Engineer: What surface does this minibinder cover?

Analyst: A hydrophobic patch edged with acidic residues, formed by helices and loops of the uncharacterized 14.6 kDa protein in the sodA1 3' region of Leptolyngbya boryana. All structures and binding effects here are computed, with no experimental test.

Engineer: The target sequence is: MQTLAQMDILVVDDDPDTRDLLRFMLEDEGAIVTVAPNAKEALSLLERELPKLLVSDVAMPEMDGFELIGRVRELPKGETLPAIALTAYAREEDRQAALRSGFNDYLTKPVDPLELIRLVQQYCLAFPPDA

The starting binder, 89 residues long, is: SEVTIRIEFTGDDPEQLRQAVEWILWIAEALGLEVKVTVKGDEVKITIEGLSPRGAKAIRLWVAIIARYLGLKVEVKIENGKVEIRVEE

This is the structural model for those sequences.
């Protein structure tokens, strides 16, 4: 069953093995996955067209994921783009830092494939209700 | 169409071997899969049954990432095979 059919997802990570894993798993669920090896290339893609979901590594050379998400939140319609951070740190302070920077949620590295799929499904398929 | 994945980690740091086992057991438990673990010296063998071929490929990619992160050597085999049952025994 393909639970992410036709969902456009952008994956940003400077590790090619992580990009390959995430692309494979998400495409297996039916998603249309675009990958970027760094934040600069990711921003170029995002400025042309917003995906349904952004999944981005935090620890990247030159421009890290915190700067990336900050710039994304300044784009037209970027303030509401669901975004998941990939972080090497599992402490509560690290979670709070990701959320304060503009991410909606996080996953610790090395990425748990099942937690990734569950979380992606949550953000791609949810209609946020108005209160 | 179920397959079995066999994973062998080798390393000289027992803590890193233990961490690899814990992560794989977590995944297998979450998926409701049966896992066999054998530890012999600096080697850990893990067998997971009941995977789809695509799921096994995903786990192969993931364990390569884990092994690099932990500084372990890893070998992975994915097996399709007939189950043959002998009733005389």
């Amino acid at each position: 069953m393909q639970t992410l059919a036709q969902m456009d997802i952008l994956v940003v990570d400077d590790d090619p093995d992580t990009r390959d894993l995430l692309r494979f798993m998400l495409e297996d669920e039916g998603a249309i996955v675009t990958v970027a090896p760094n934040a600069k290339e990711a921003l170029s893609l995002l400025e042309r067209e917003l995906p349904k979901l952004l999944v981005s590594d935090v620890a990247m050379p030159e421009m890290d994921g915190f700067e990336l998400i900050g710039r994304v939140r300044e784009l037209p319609k970027g303030e509401t783009l669901p975004a998941i951070a990939l972080t090497a740190y599992a402490r509560e302070e690290d979670r709070q830092a990701a959320l304060r920077s503009g991410f909606n949620d996080y996953l610790t590295k090395p990425v748990d494939p099942l937690e990734l799929i569950r979380l992606v499904q949550q953000y791609c398929l949810a209609f946020p209700p108005d209160a | 169409s179920e397959v079995t994945i066999r994973i062998e980690f080798t390393g000289d740091d027992p803590e890193q071997l233990r961490q690899a086992v814990e992560w794989i057991l977590w995944i297998a438990e979450a998926l409701g899969l049966e896992v066999k673990v054998t530890v012999k010296g600096d080697e850990v063998k893990i067998t997971i049954e009941g995977l789809s071929p695509r799921g096994a490929k995903a786990i192969r990619l993931w364990v390569a990432i884990i092994a690099r992160y932990l500084g372990l050597k890893v070998e992975v085999k994915i097996e399709n095979g007939k189950v043959e049952i002998r009733v005389e025994e």

How do they meet?

Analyst: The binder's second helix lays A58, L61, W62 and I65 across the patch around target L21 and F24. Binder R54 forms a salt bridge with target D28, and R68 pairs with target D15 and D17. From the first helix, W23 and I27 reach target P110 and L114.

Engineer: Is A30->T + W62->F in the binder harmful or helpful?

Analyst: Neither, by prediction, so the start remains the running best. T30, in the first helix, rests on target P113 and L114, where alanine only grazes L114. F62 keeps target L21 but loses tryptophan's contact with P113 and its hydrogen bond to the V111 backbone. A gain and a loss may cancel.

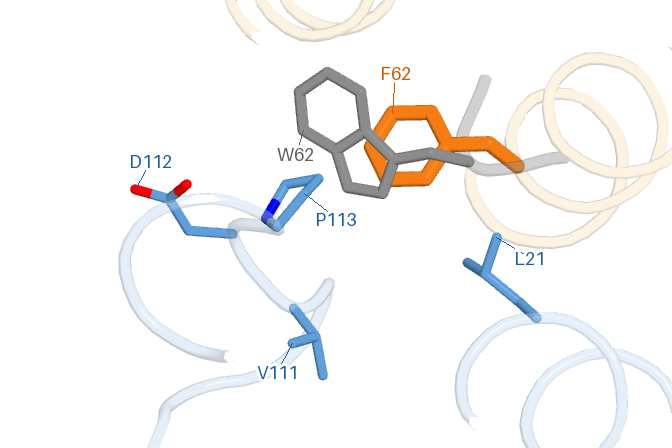
W62->F beside target L21, V111, D112 and P113, with the old side chain gray, the new one orange and target residues blue. Dashes in these pictures mark polar contacts in a single prediction; the discussion ignores those that don't recur across predictions.

Engineer: Is the binder worse after A30->Y + G55->Q?

Analyst: No, it is predicted to bind far better and becomes the running best. Tyrosine reaches much farther than alanine, packing against target P113, L114 and I117 and hydrogen bonding to target E29 and the M25 backbone. Q55, in the second helix, brushes target F24, where glycine has no steady contact. Y30 looks the larger contributor, but the changes come together, and both carry forward.

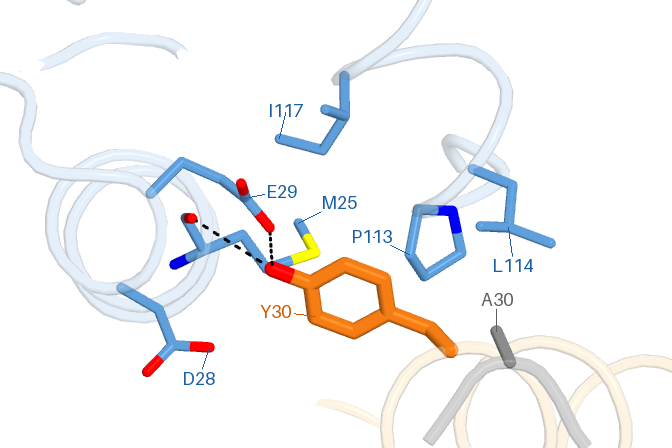
A30->Y, with the old binder laid onto the new pose, near target M25, E29, P113, L114 and I117.

Engineer: Does the A64->Q mutant enhance binding?

Analyst: No, it reduces modelled binding and is dropped. At this second-helix position, glutamine only skims target D17, just as alanine does. The longer polar side chain seems to find no bond to repay its flexibility.

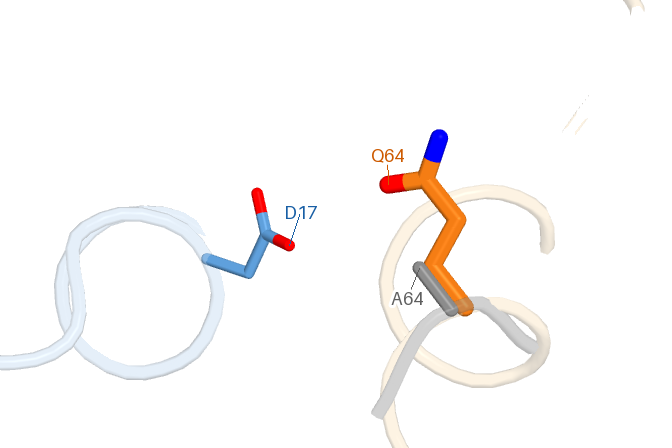
A64->Q beside target D17.

Engineer: How does I27->K + Q55->G compare with the running best?

Analyst: It probably underperforms by a wide margin, and no reliable bound arrangement emerges. In the running best, binder I27 sits against target P113 and Q55 grazes target F24. Burying a charge at position 27 could be costly, but losing Q55 may matter too.

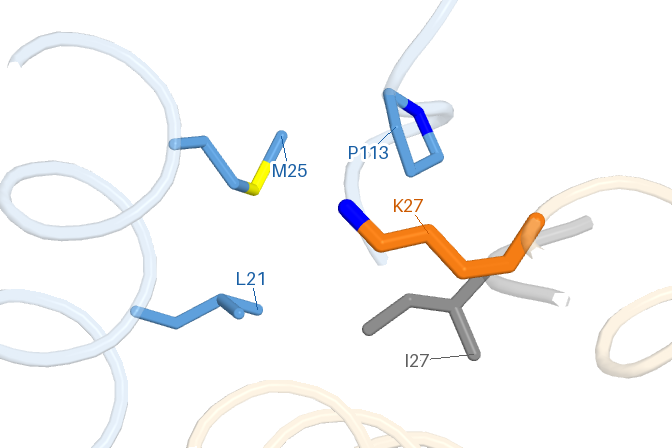
I27->K near target L21, M25 and P113.

Engineer: Does the Q55->G + R68->F mutant lose affinity?

Analyst: Yes, much of the predicted affinity is lost, and the binder's placement becomes uncertain. Phenylalanine cannot replace binder R68's salt bridges to target D15 and D17. That is a plausible cause, though this mutant shares Q55->G with the previous one, so the blame stays unresolved.

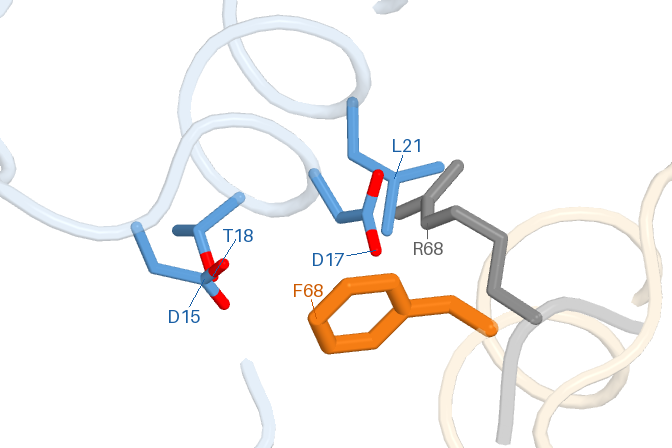
R68->F, with the old binder laid onto the new pose, near target D15, D17, T18 and L21.

Engineer: Does A64->D help or harm?

Analyst: It is expected to harm. Aspartate replaces alanine's light touch with a negative charge close to target D17, and the two probably repel. Binder Y30 also loses its contacts with target E29 and I117.

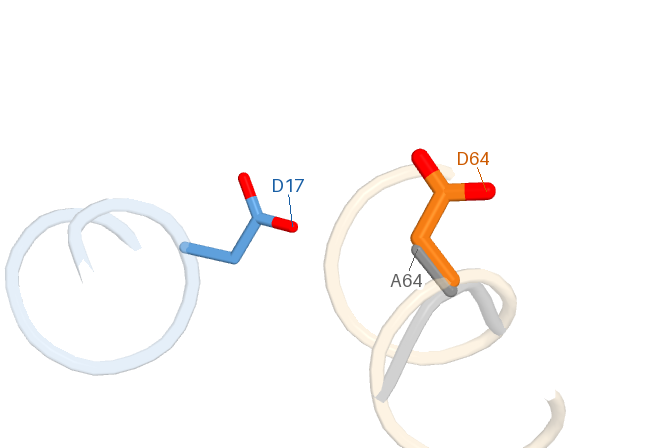
A64->D beside target D17.

Engineer: Does A58->W leave the binder worse than the running best?

Analyst: Yes, it binds worse in the model. Alanine lies against target F24, while tryptophan spreads over F24, M25 and D28. Despite that wider contact, binder Y30 loses its hydrogen bond to the target M25 backbone, and binder E29 leaves target L114. The bulk may disturb the first helix's fit.

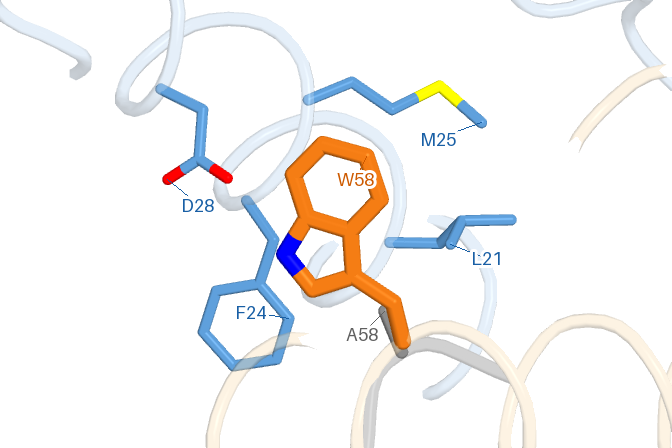
A58->W near target L21, F24, M25 and D28.

Engineer: Does A64->R enhance binding?

Analyst: Yes, it enhances predicted binding and joins the running best. Arginine forms a salt bridge with target D17, which alanine hardly reaches. A long, positive side chain appears to suit this acidic edge.

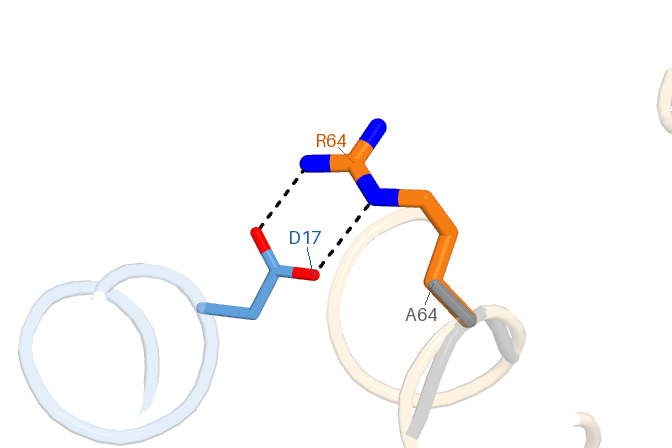
A64->R beside target D17.

Engineer: How does W62->K fare against the running best?

Analyst: It probably falls far short, with no dependable pose to inspect. In the running best, binder W62 lies against target L21 and P110. A flexible, charged lysine is presumably a poor substitute for a broad ring on that nonpolar surface.

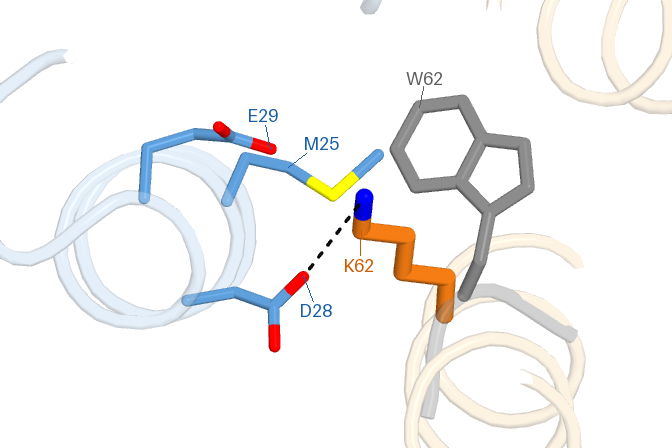
W62->K, with the old binder laid onto the new pose, shown with target M25, D28 and E29.

Engineer: Does I27->L cost affinity?

Analyst: No, computed affinity is preserved, and the running best keeps I27. Leucine meets target P113 as isoleucine does, which suggests that either hydrophobic shape serves.

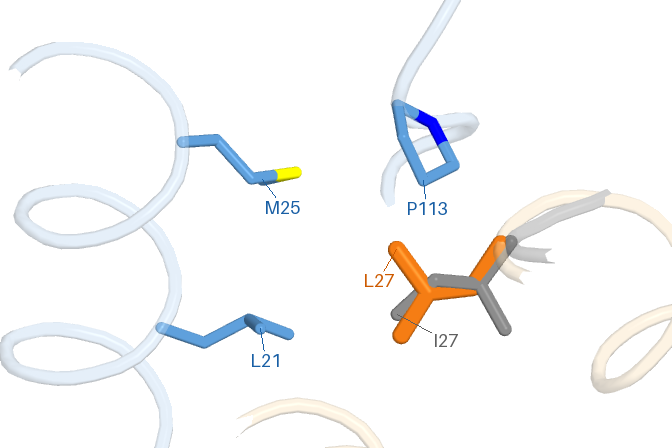
I27->L near target L21, M25 and P113.

Engineer: Is W62->I harmful or helpful?

Analyst: Very harmful, by prediction, and the binder cannot be placed with confidence. Isoleucine is hydrophobic, but perhaps too small to span target L21 and P110 as tryptophan does. Since phenylalanine is tolerated in the earlier double mutant, this position may need an aromatic ring.

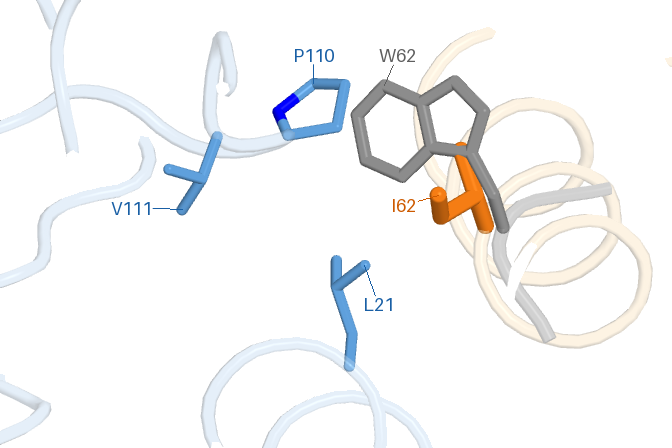
W62->I near target L21, P110 and V111.

Engineer: Is the binder worse after L61->A?

Analyst: No, it is expected to bind better, and A61 carries forward. Leucine presses on target D17, D20 and L21, while alanine keeps D17 and L21. Trimming a greasy side chain beside two acids may let the helices settle differently. Binder R54 gains a salt bridge to target E27, Q55 rests on target F24, and I27 shifts from target P113 to M25, although Y30 loses its bond to that residue's backbone.

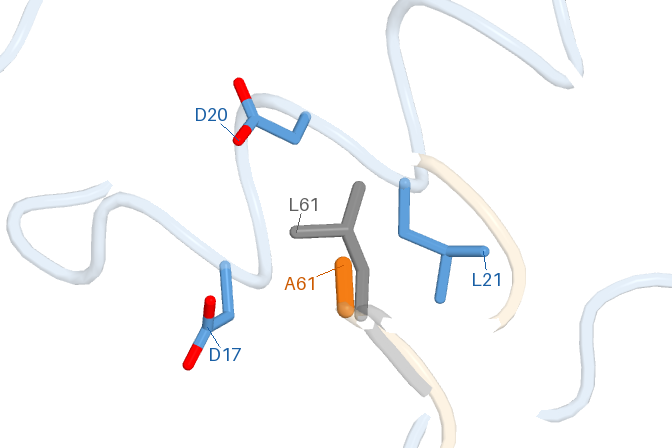
L61->A near target D17, D20 and L21.

Engineer: Does L31->Y strengthen binding?

Analyst: No, modelled binding is about the same, so L31 stays. This first-helix leucine packs against target F24, whereas tyrosine only grazes target M25 and D28. New contacts from binder W26 and I27 to target P113, and from Y30 to target I117, may compensate.

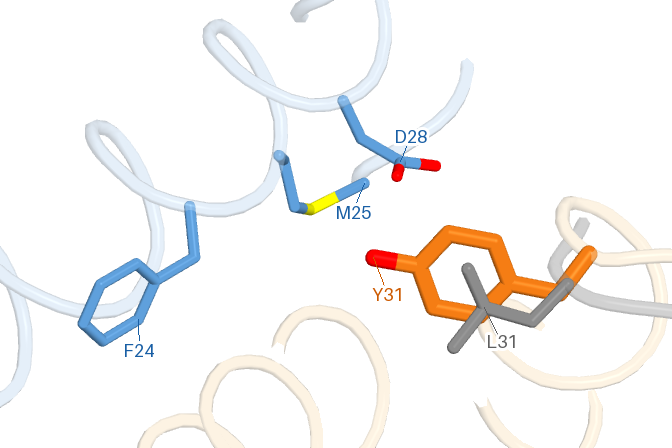
L31->Y near target F24, M25 and D28.

Engineer: How does R64->N compare with the running best?

Analyst: It probably matches it, and R64 stays. Asparagine still lies against target D17, with a hydrogen bond in place of the salt bridge. Taken with the glutamine and aspartate mutants, this suggests that a direct bond to D17 matters more than positive charge itself.

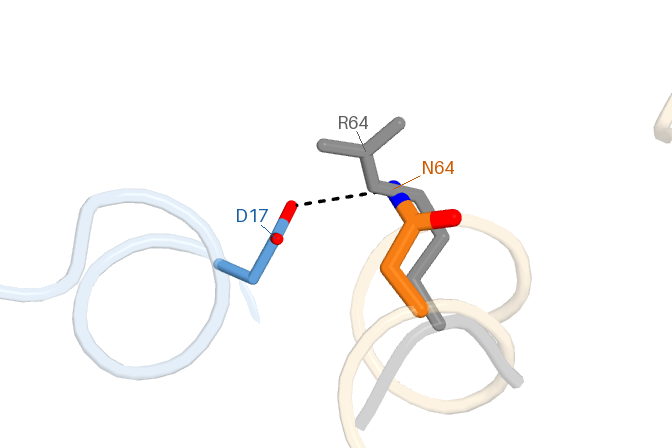
R64->N beside target D17.

Engineer: Does the W26->Q mutant lose affinity?

Analyst: No, it gains predicted affinity and becomes the running best. Tryptophan, in the first helix, leans on target D112, while glutamine only brushes D112 and L114. Binder W62 now reaches target D112, and Y30 gains target I117 while giving up a hydrogen bond to target D28. Removing the bulky ring may help these two aromatics seat.

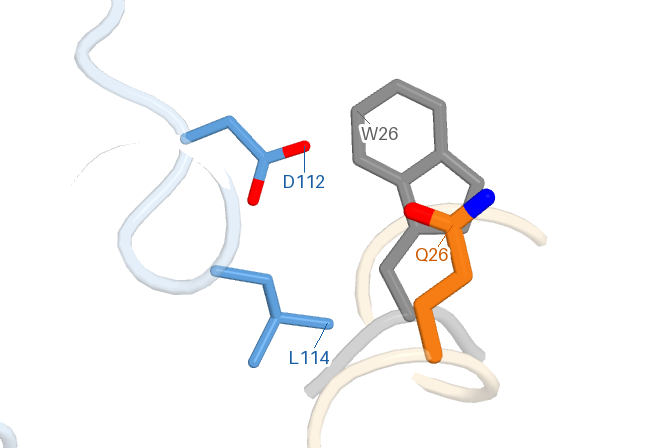
W26->Q near target D112 and L114.

Engineer: Which design is best overall?

Analyst: The one carrying W26->Q + A30->Y + G55->Q + L61->A + A64->R. It is predicted to bind far better than the start, with a confidently modelled interface. Its sequence is: SEVTIRIEFTGDDPEQLRQAVEWILQIAEYLGLEVKVTVKGDEVKITIEGLSPRQAKAIRAWVRIIARYLGLKVEVKIENGKVEIRVEE

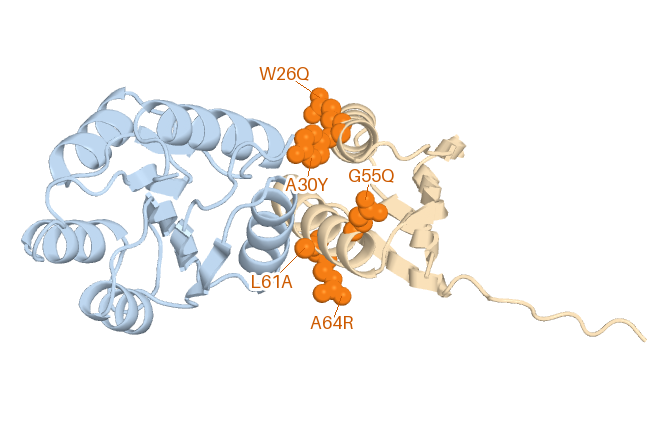
The final complex, with the target pale blue, the binder pale orange and side chains that differ from the start as orange spheres.

Engineer: What does this target want from a binder?

Analyst: The predictions favor an aromatic at binder position 62, over target L21 and the P110 loop. They also favor Y30, reaching target M25, E29, L114 and I117, together with Q55 on target F24. Binder position 27 takes isoleucine or leucine. Along the acidic edge, position 64 does best bonding to target D17 through arginine or asparagine, while binder R68 pairs with target D15 and D17.

More bulk is no sure gain: alanine beats tryptophan at binder position 58 and leucine at 61, and glutamine beats tryptophan at 26. The predictions argue against lysine or isoleucine at 62, and aspartate or glutamine at 64. K27 and F68 look risky too, though each appears only alongside Q55->G.